# Side-chain swaps in a minibinder against a Sphingomonas STAS/SEC14 protein

A phenylalanine in a loop supplies the only aromatic ring at this site on our target, a STAS/SEC14 domain-containing protein from Sphingomonas. The rest of the site mixes aliphatic, polar and positively charged side chains.

Target sequence: MTPRFEIVANPALNLVTITIGGFFAQPDIDVFEQARDAAHRQLRCGPNQQLTLVDMREMMIQSQEAIVGFQRVLNNPATKSKRIAIVTGKTLARMQVERAAERRDVQYFSGEPEEAQTWLLNG

Starting minibinder, 69 residues: QPLTADELVAAFRRDGGILLSPREMDAIARYAKRNPEINRVLNQIYAAETPAELERHARRLKRLLKELQ

A model of the two together, with the target as the first chain:
Amino acid sequence: MTPRFEIVANPALNLVTITIGGFFAQPDIDVFEQARDAAHRQLRCGPNQQLTLVDMREMMIQSQEAIVGFQRVLNNPATKSKRIAIVTGKTLARMQVERAAERRDVQYFSGEPEEAQTWLLNG
Amino acid sequence: QPLTADELVAAFRRDGGILLSPREMDAIARYAKRNPEINRVLNQIYAAETPAELERHARRLKRLLKELQ
């Protein structure tokens, strides 16, 4: 499964929306991180104030190496989001993310992304 | 030392994949990359509601893993 992502910044809402799927190797994670950082720079807020919505419904189970790579990206204090909403079903990929994030500022949603965005904006 | 198909399937029969070790997780993820049908079967095992359902999907997982070994 080819790794893929789309990242859209919404400066009016201080929101970054990420759709991510497939299987990632470390170079794919590096490209993802660079694109996420570019989206952060489009926002009007200061560091660590952005809201992030992640739609990972198409994400496959990842290798241990990829999980370590995503942990580094998620846990980088310079780029950490204020709140993260993650849209996924009850899958092994969700379990991997839950173990990698281990944070109280993350909420999981098993439905459509609209519910996740509502929570992020009203939070 | 690589994990065999039988060892991986036994892990999924044990607890549906809830308590996979990092080594077990990495091995199964590499197989799922090679054949995406494995990813679907893993999620079916994880979501199984009855022992019969779990065993049916575990047998499918075993067949798919052996085809790649």

All structures and outcomes here are model predictions, and none comes from an experiment. Each design makes one swap in the binder and is compared with the template, the best design so far.

## Design 1: I18K

I18K, in a binder loop, is predicted to improve binding. The starting binder cannot be placed reliably on the target, whereas this one can, with K18 just grazing target M95 and R99. Such faint contact does not explain the gain. K18 joins the template.

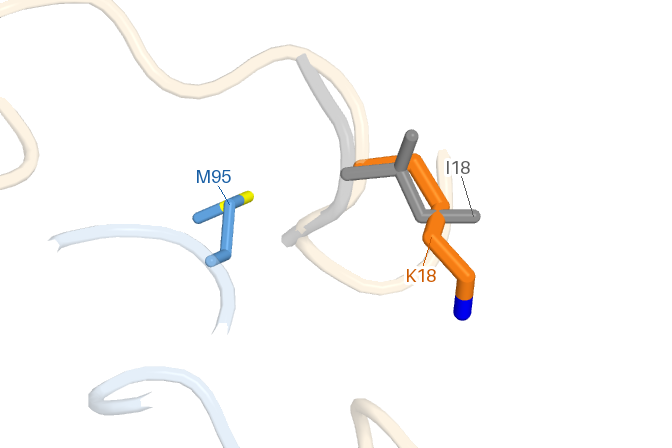
I18K beside target M95, with the old side chain gray, the new one orange and the target residue blue. Dashes in these pictures mark polar contacts in a single prediction; the description keeps to bonds found in a majority of the models.

## Design 2: Y46F

Y46F, in helix 3, leaves predicted binding about the same. Either ring lies against target K90, T91, L92 and M95, so the hydroxyl appears dispensable. The template keeps Y46.

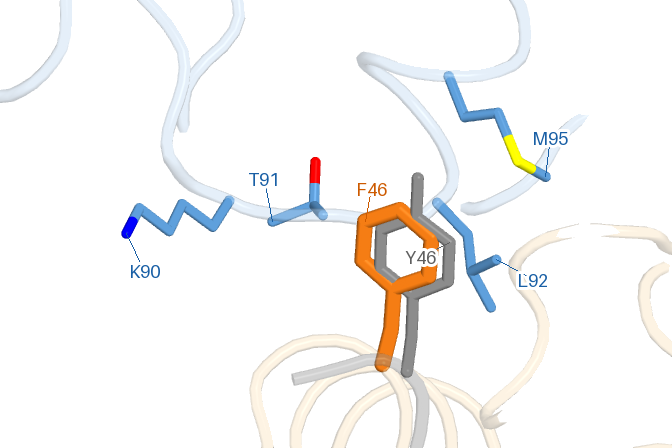
Y46F with target K90, T91, L92 and M95.

## Design 3: N43A

With N43A in helix 3, the design is a far poorer predicted binder. N43 rests against target T91 and hydrogen-bonds to the backbone of target L92. Alanine's methyl cannot make that bond, and no reliable binding arrangement remains, suggesting that the amide is an anchor.

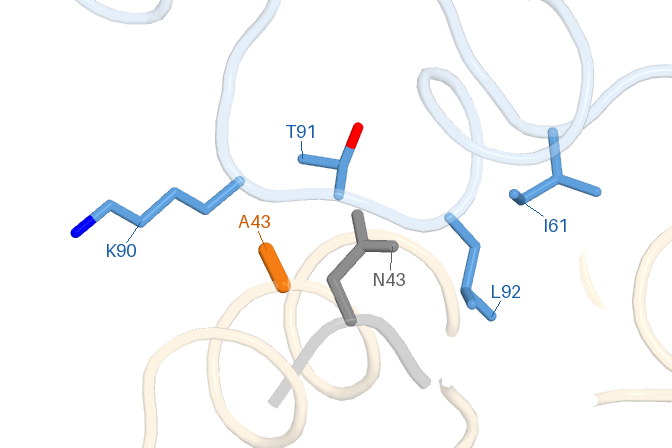
N43A with target I61, K90, T91 and L92.

## Design 4: A47L

The predicted effect of A47L, in helix 3, is negative. Leucine meets target K90 just as alanine does. Elsewhere, target I61 trades binder N39 for M25, and binder L42 reaches target L92. The added bulk may shift the binder without finding a new partner itself.

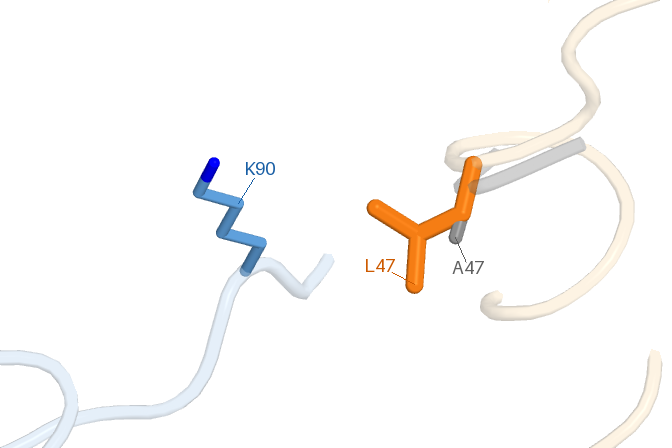
A47L beside target K90.

## Design 5: A32I

A32I, in helix 2, is predicted to impair binding severely. A32 sits against the ring of target F23, but with isoleucine the complex becomes uncertain. A spot that suits a methyl probably lacks room for a branched side chain.

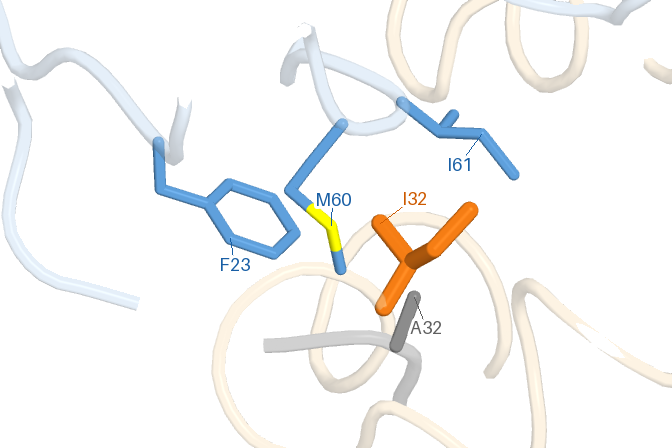
A32I laid onto the template's pose, with target F23, M60 and I61.

## Design 6: Y46E

The Y46E design is inferior by the score. Glutamate keeps target K90 and T91 but gives up the nonpolar L92 and M95, and binder A47 leaves target K90. A negative charge near that lysine apparently cannot replace hydrophobic packing.

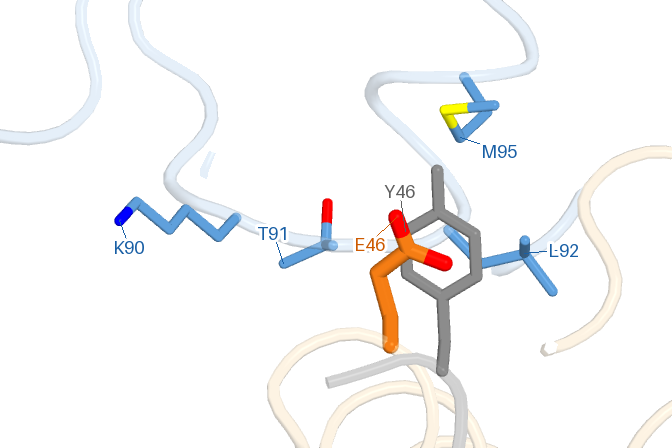
Y46E with target K90, T91, L92 and M95.

## Design 7: Y46I

The Y46I design is superior by the score. Isoleucine holds target K90, T91 and L92, while binder F12 takes over contact with target M95. The binder's G17 backbone gains a hydrogen bond to target R99, and its L42 moves from target I61 to L92. Binder K33 and N39 lose packing against target F23 and I61, respectively.

A more compact hydrophobe may let the whole interface settle differently. I46 is carried forward.

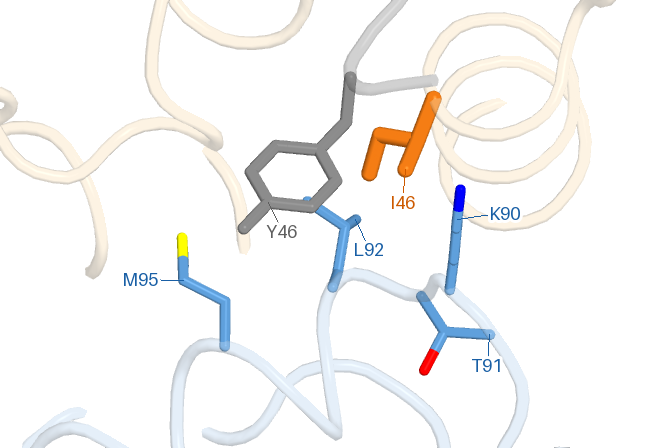
Y46I with target K90, T91, L92 and M95.

## Design 8: L19N

The loop swap L19N has an essentially neutral predicted effect. Neither residue keeps a lasting contact with the target, which probably explains the tolerance, although binder M25 now meets target Q96. L19 stays.

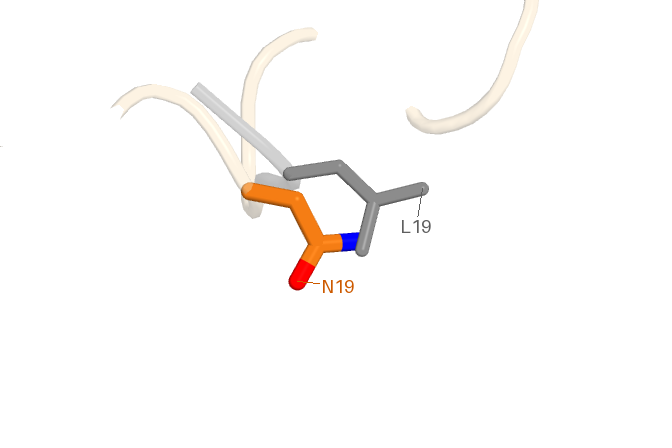
L19N, with no target residue near enough to draw.

## Design 9: G16M

With G16M, in the same loop, the design is predicted to bind much more weakly. Glycine only brushes target M95, yet methionine leaves the binder without a dependable placement. The loop may need glycine's backbone freedom or its small size.

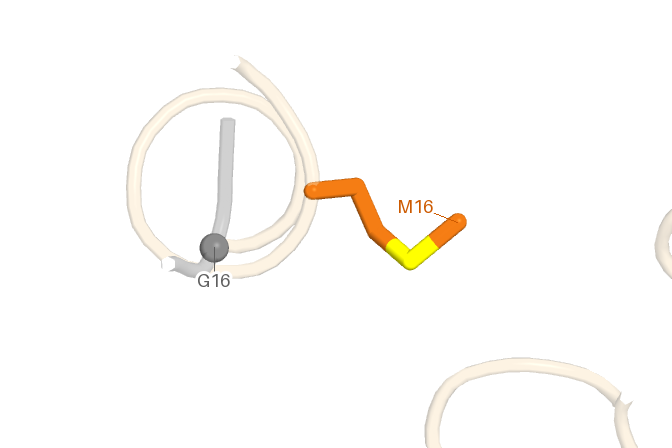
G16M laid onto the template's pose, with no target residue near enough to draw.

## Design 10: F12R

F12R, in helix 1, gives a poorer predicted binder. Phenylalanine covers target L92 and M95, whereas arginine finds no stable partner. Binder I46 picks up target M95, but the bond from binder G17 to target R99 disappears. Charge seems ill suited to this greasy patch.

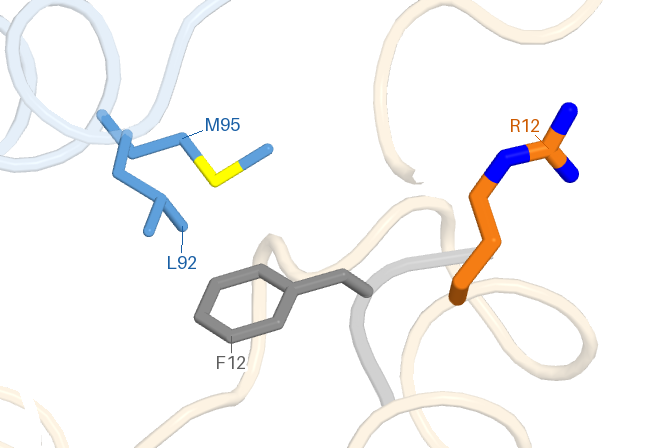
F12R with target L92 and M95.

## Design 11: P36V

For P36V, in helix 3, the predicted effect is strongly negative. Proline lies against target F23, and with valine the binder's position is unresolved. Proline rings often pair well with aromatic faces, and this one may also shape the beginning of its helix.

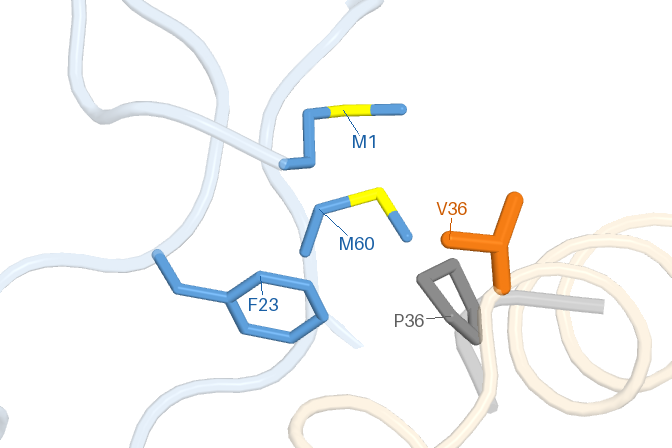
P36V laid onto the template's pose, with target M1, F23 and M60.

## Design 12: D26Y

D26Y, in helix 2, is predicted to impair binding greatly. Both residues touch target Q64, but only aspartate hydrogen-bonds to its backbone. Target F23 also trades binder A32 for K33. The lost bond is the likely cost, since a short carboxylate is a good partner for a backbone NH.

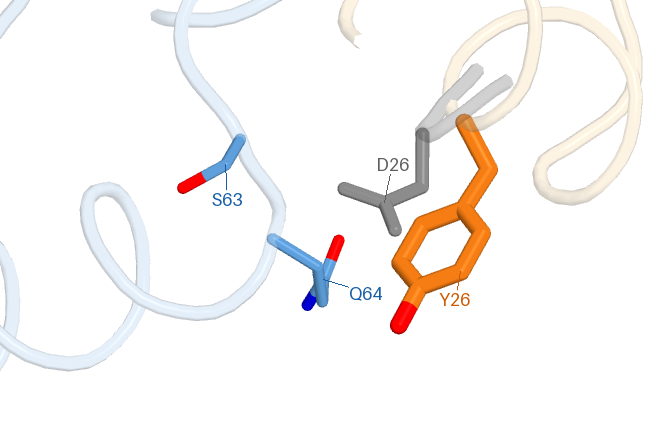
D26Y with target S63 and Q64.

## Design 13: F12Y

F12Y makes the design far inferior by the score. The ring retains target L92 but loses M95. As with arginine, a polar group seems unwelcome here, perhaps because the hydroxyl must shed water without gaining a hydrogen bond.

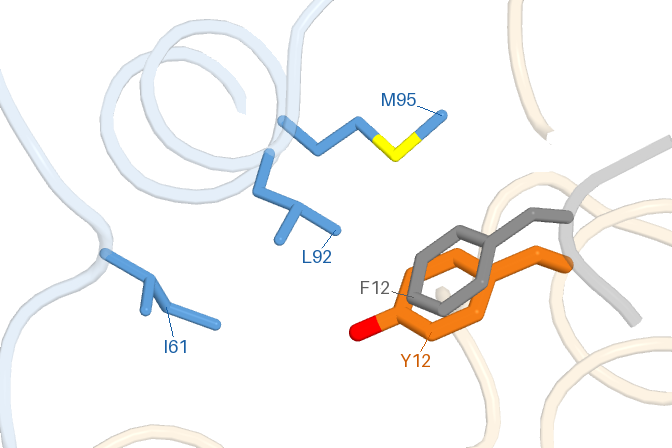
F12Y with target I61, L92 and M95.

## Design 14: A47F

The A47F design is predicted to bind far more weakly. Alanine hardly reaches target K90 in this template. Phenylalanine presses against it, and among other shifts binder F12 loses target M95. Together with A47L, this suggests that bulk here disturbs the fit elsewhere.

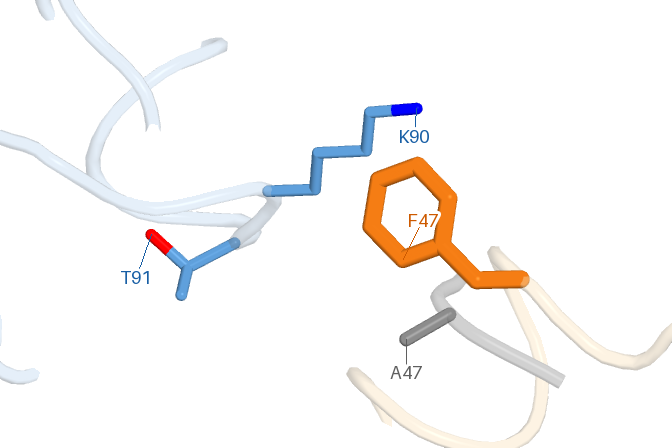
A47F with target K90 and T91.

## Design 15: A29Q

With A29Q in helix 2, the design is predicted to bind more tightly. Alanine touches only target I61, while glutamine extends along I61, Q62 and S63. Binder P22 also meets target Q64. A long side chain with a polar tip plausibly matches this partly polar loop. Q29 enters the template.

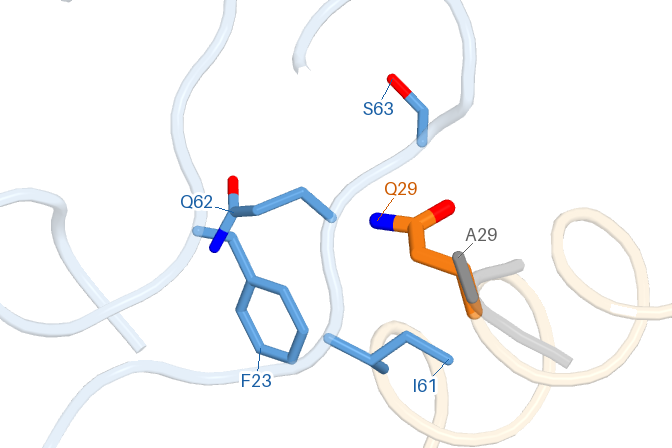
A29Q with target F23, I61, Q62 and S63.

## Design 16: I46S

I46S yields a poorer predicted binder. Where isoleucine fits against target K90, T91 and L92, serine merely skims K90, and binder F12 loses target M95. Like glutamate, serine probably offers too little nonpolar surface.

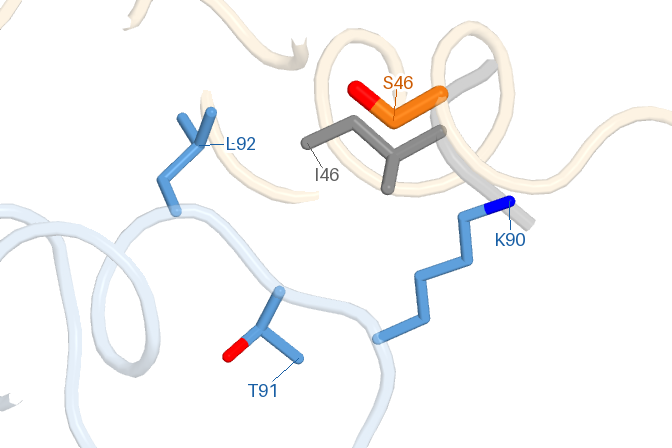
I46S with target K90, T91 and L92.

## Design 17: I28L

I28L, in helix 2, is about level with the template by the score. Contact with target I61 fades and binder F12 leaves target L92 and M95, while the binder's L20 backbone gains a hydrogen bond to target R99. These changes may offset one another. I28 stays.

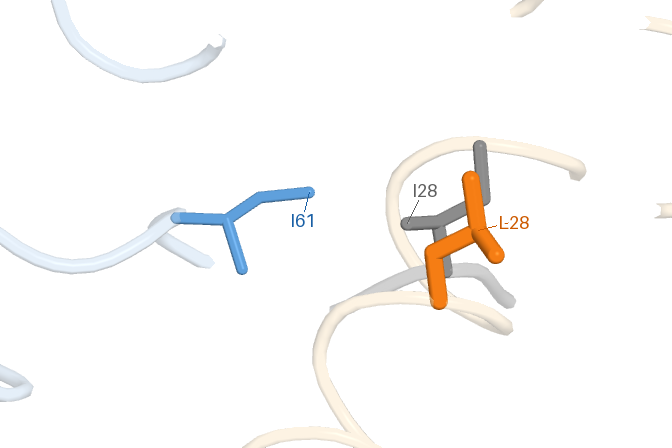
I28L beside target I61.

## Design 18: N39M

The predicted effect of N39M, in helix 3, is sharply negative. N39 lies against target M60 and hydrogen-bonds to the backbone of target I61. Methionine touches both residues but loses the bond, for which packing seems a poor substitute.

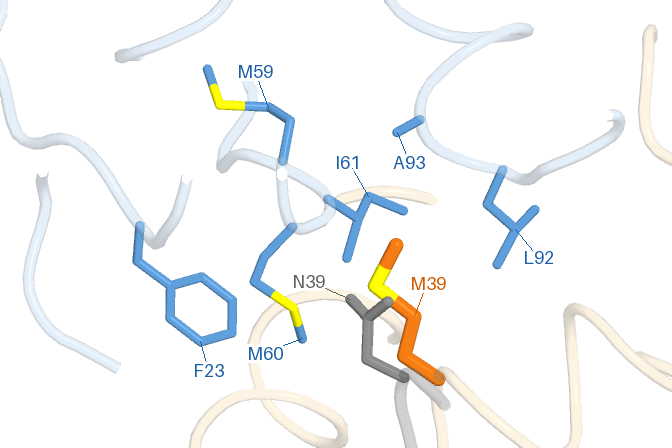
N39M with nearby target residues, including F23, M60, I61 and L92.

## Design 19: Q29S

Q29S is predicted to impair binding. Serine keeps target I61 and Q62 but falls short of S63. Since alanine also trails glutamine, reach seems to matter here, and polarity alone appears insufficient.

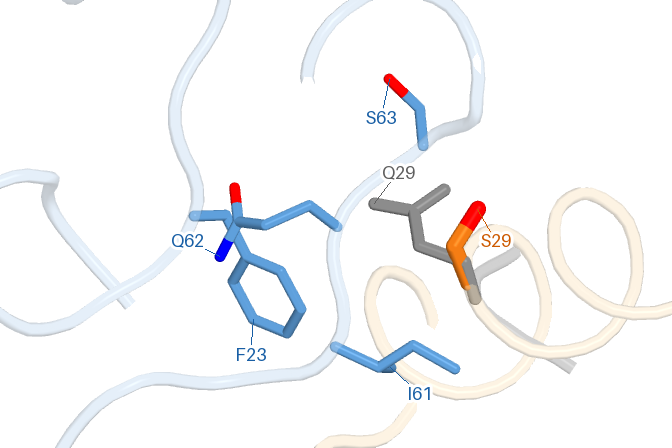
Q29S with target F23, I61, Q62 and S63.

## The final template: I18K/A29Q/Y46I

The best design overall is design 15, carrying I18K/A29Q/Y46I. It is a far better predicted binder than the start, and its interface is modelled with confidence.

Final sequence: QPLTADELVAAFRRDGGKLLSPREMDAIQRYAKRNPEINRVLNQIIAAETPAELERHARRLKRLLKELQ

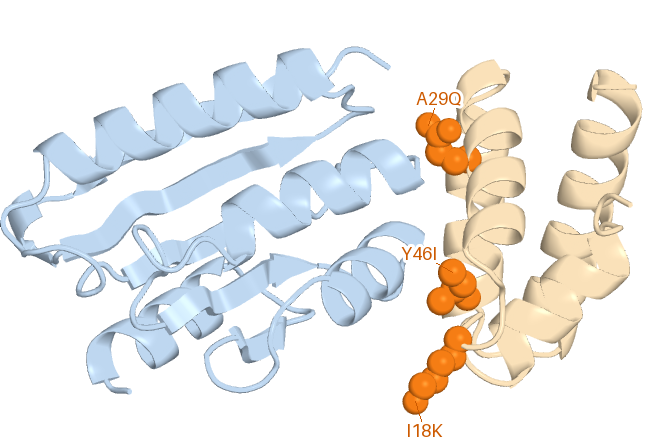
The final complex, with the target pale blue, the binder pale orange and the I18K/A29Q/Y46I side chains as orange spheres.

## What this target wants from a binder

The predictions favor short polar side chains that hydrogen-bond to the target's backbone: binder D26 to target Q64, N39 to target I61, and N43 to target L92. They also favor the longer glutamine at binder position 29, running along target I61 to S63.

Around target L92 and M95, they prefer nonpolar packing, with phenylalanine at binder position 12 and isoleucine at 46. Against target F23, the compact binder residues A32 and P36 fare best. In the binder's loop, glycine is preferred at 16, and lysine over isoleucine at 18, although direct contacts explain neither preference.

The swaps to avoid, by these predictions, are those that trade a hydrogen bond to the target's backbone for packing, add bulk at binder positions 16, 32 or 47, replace P36 with valine, or put polar side chains in place of F12 or I46.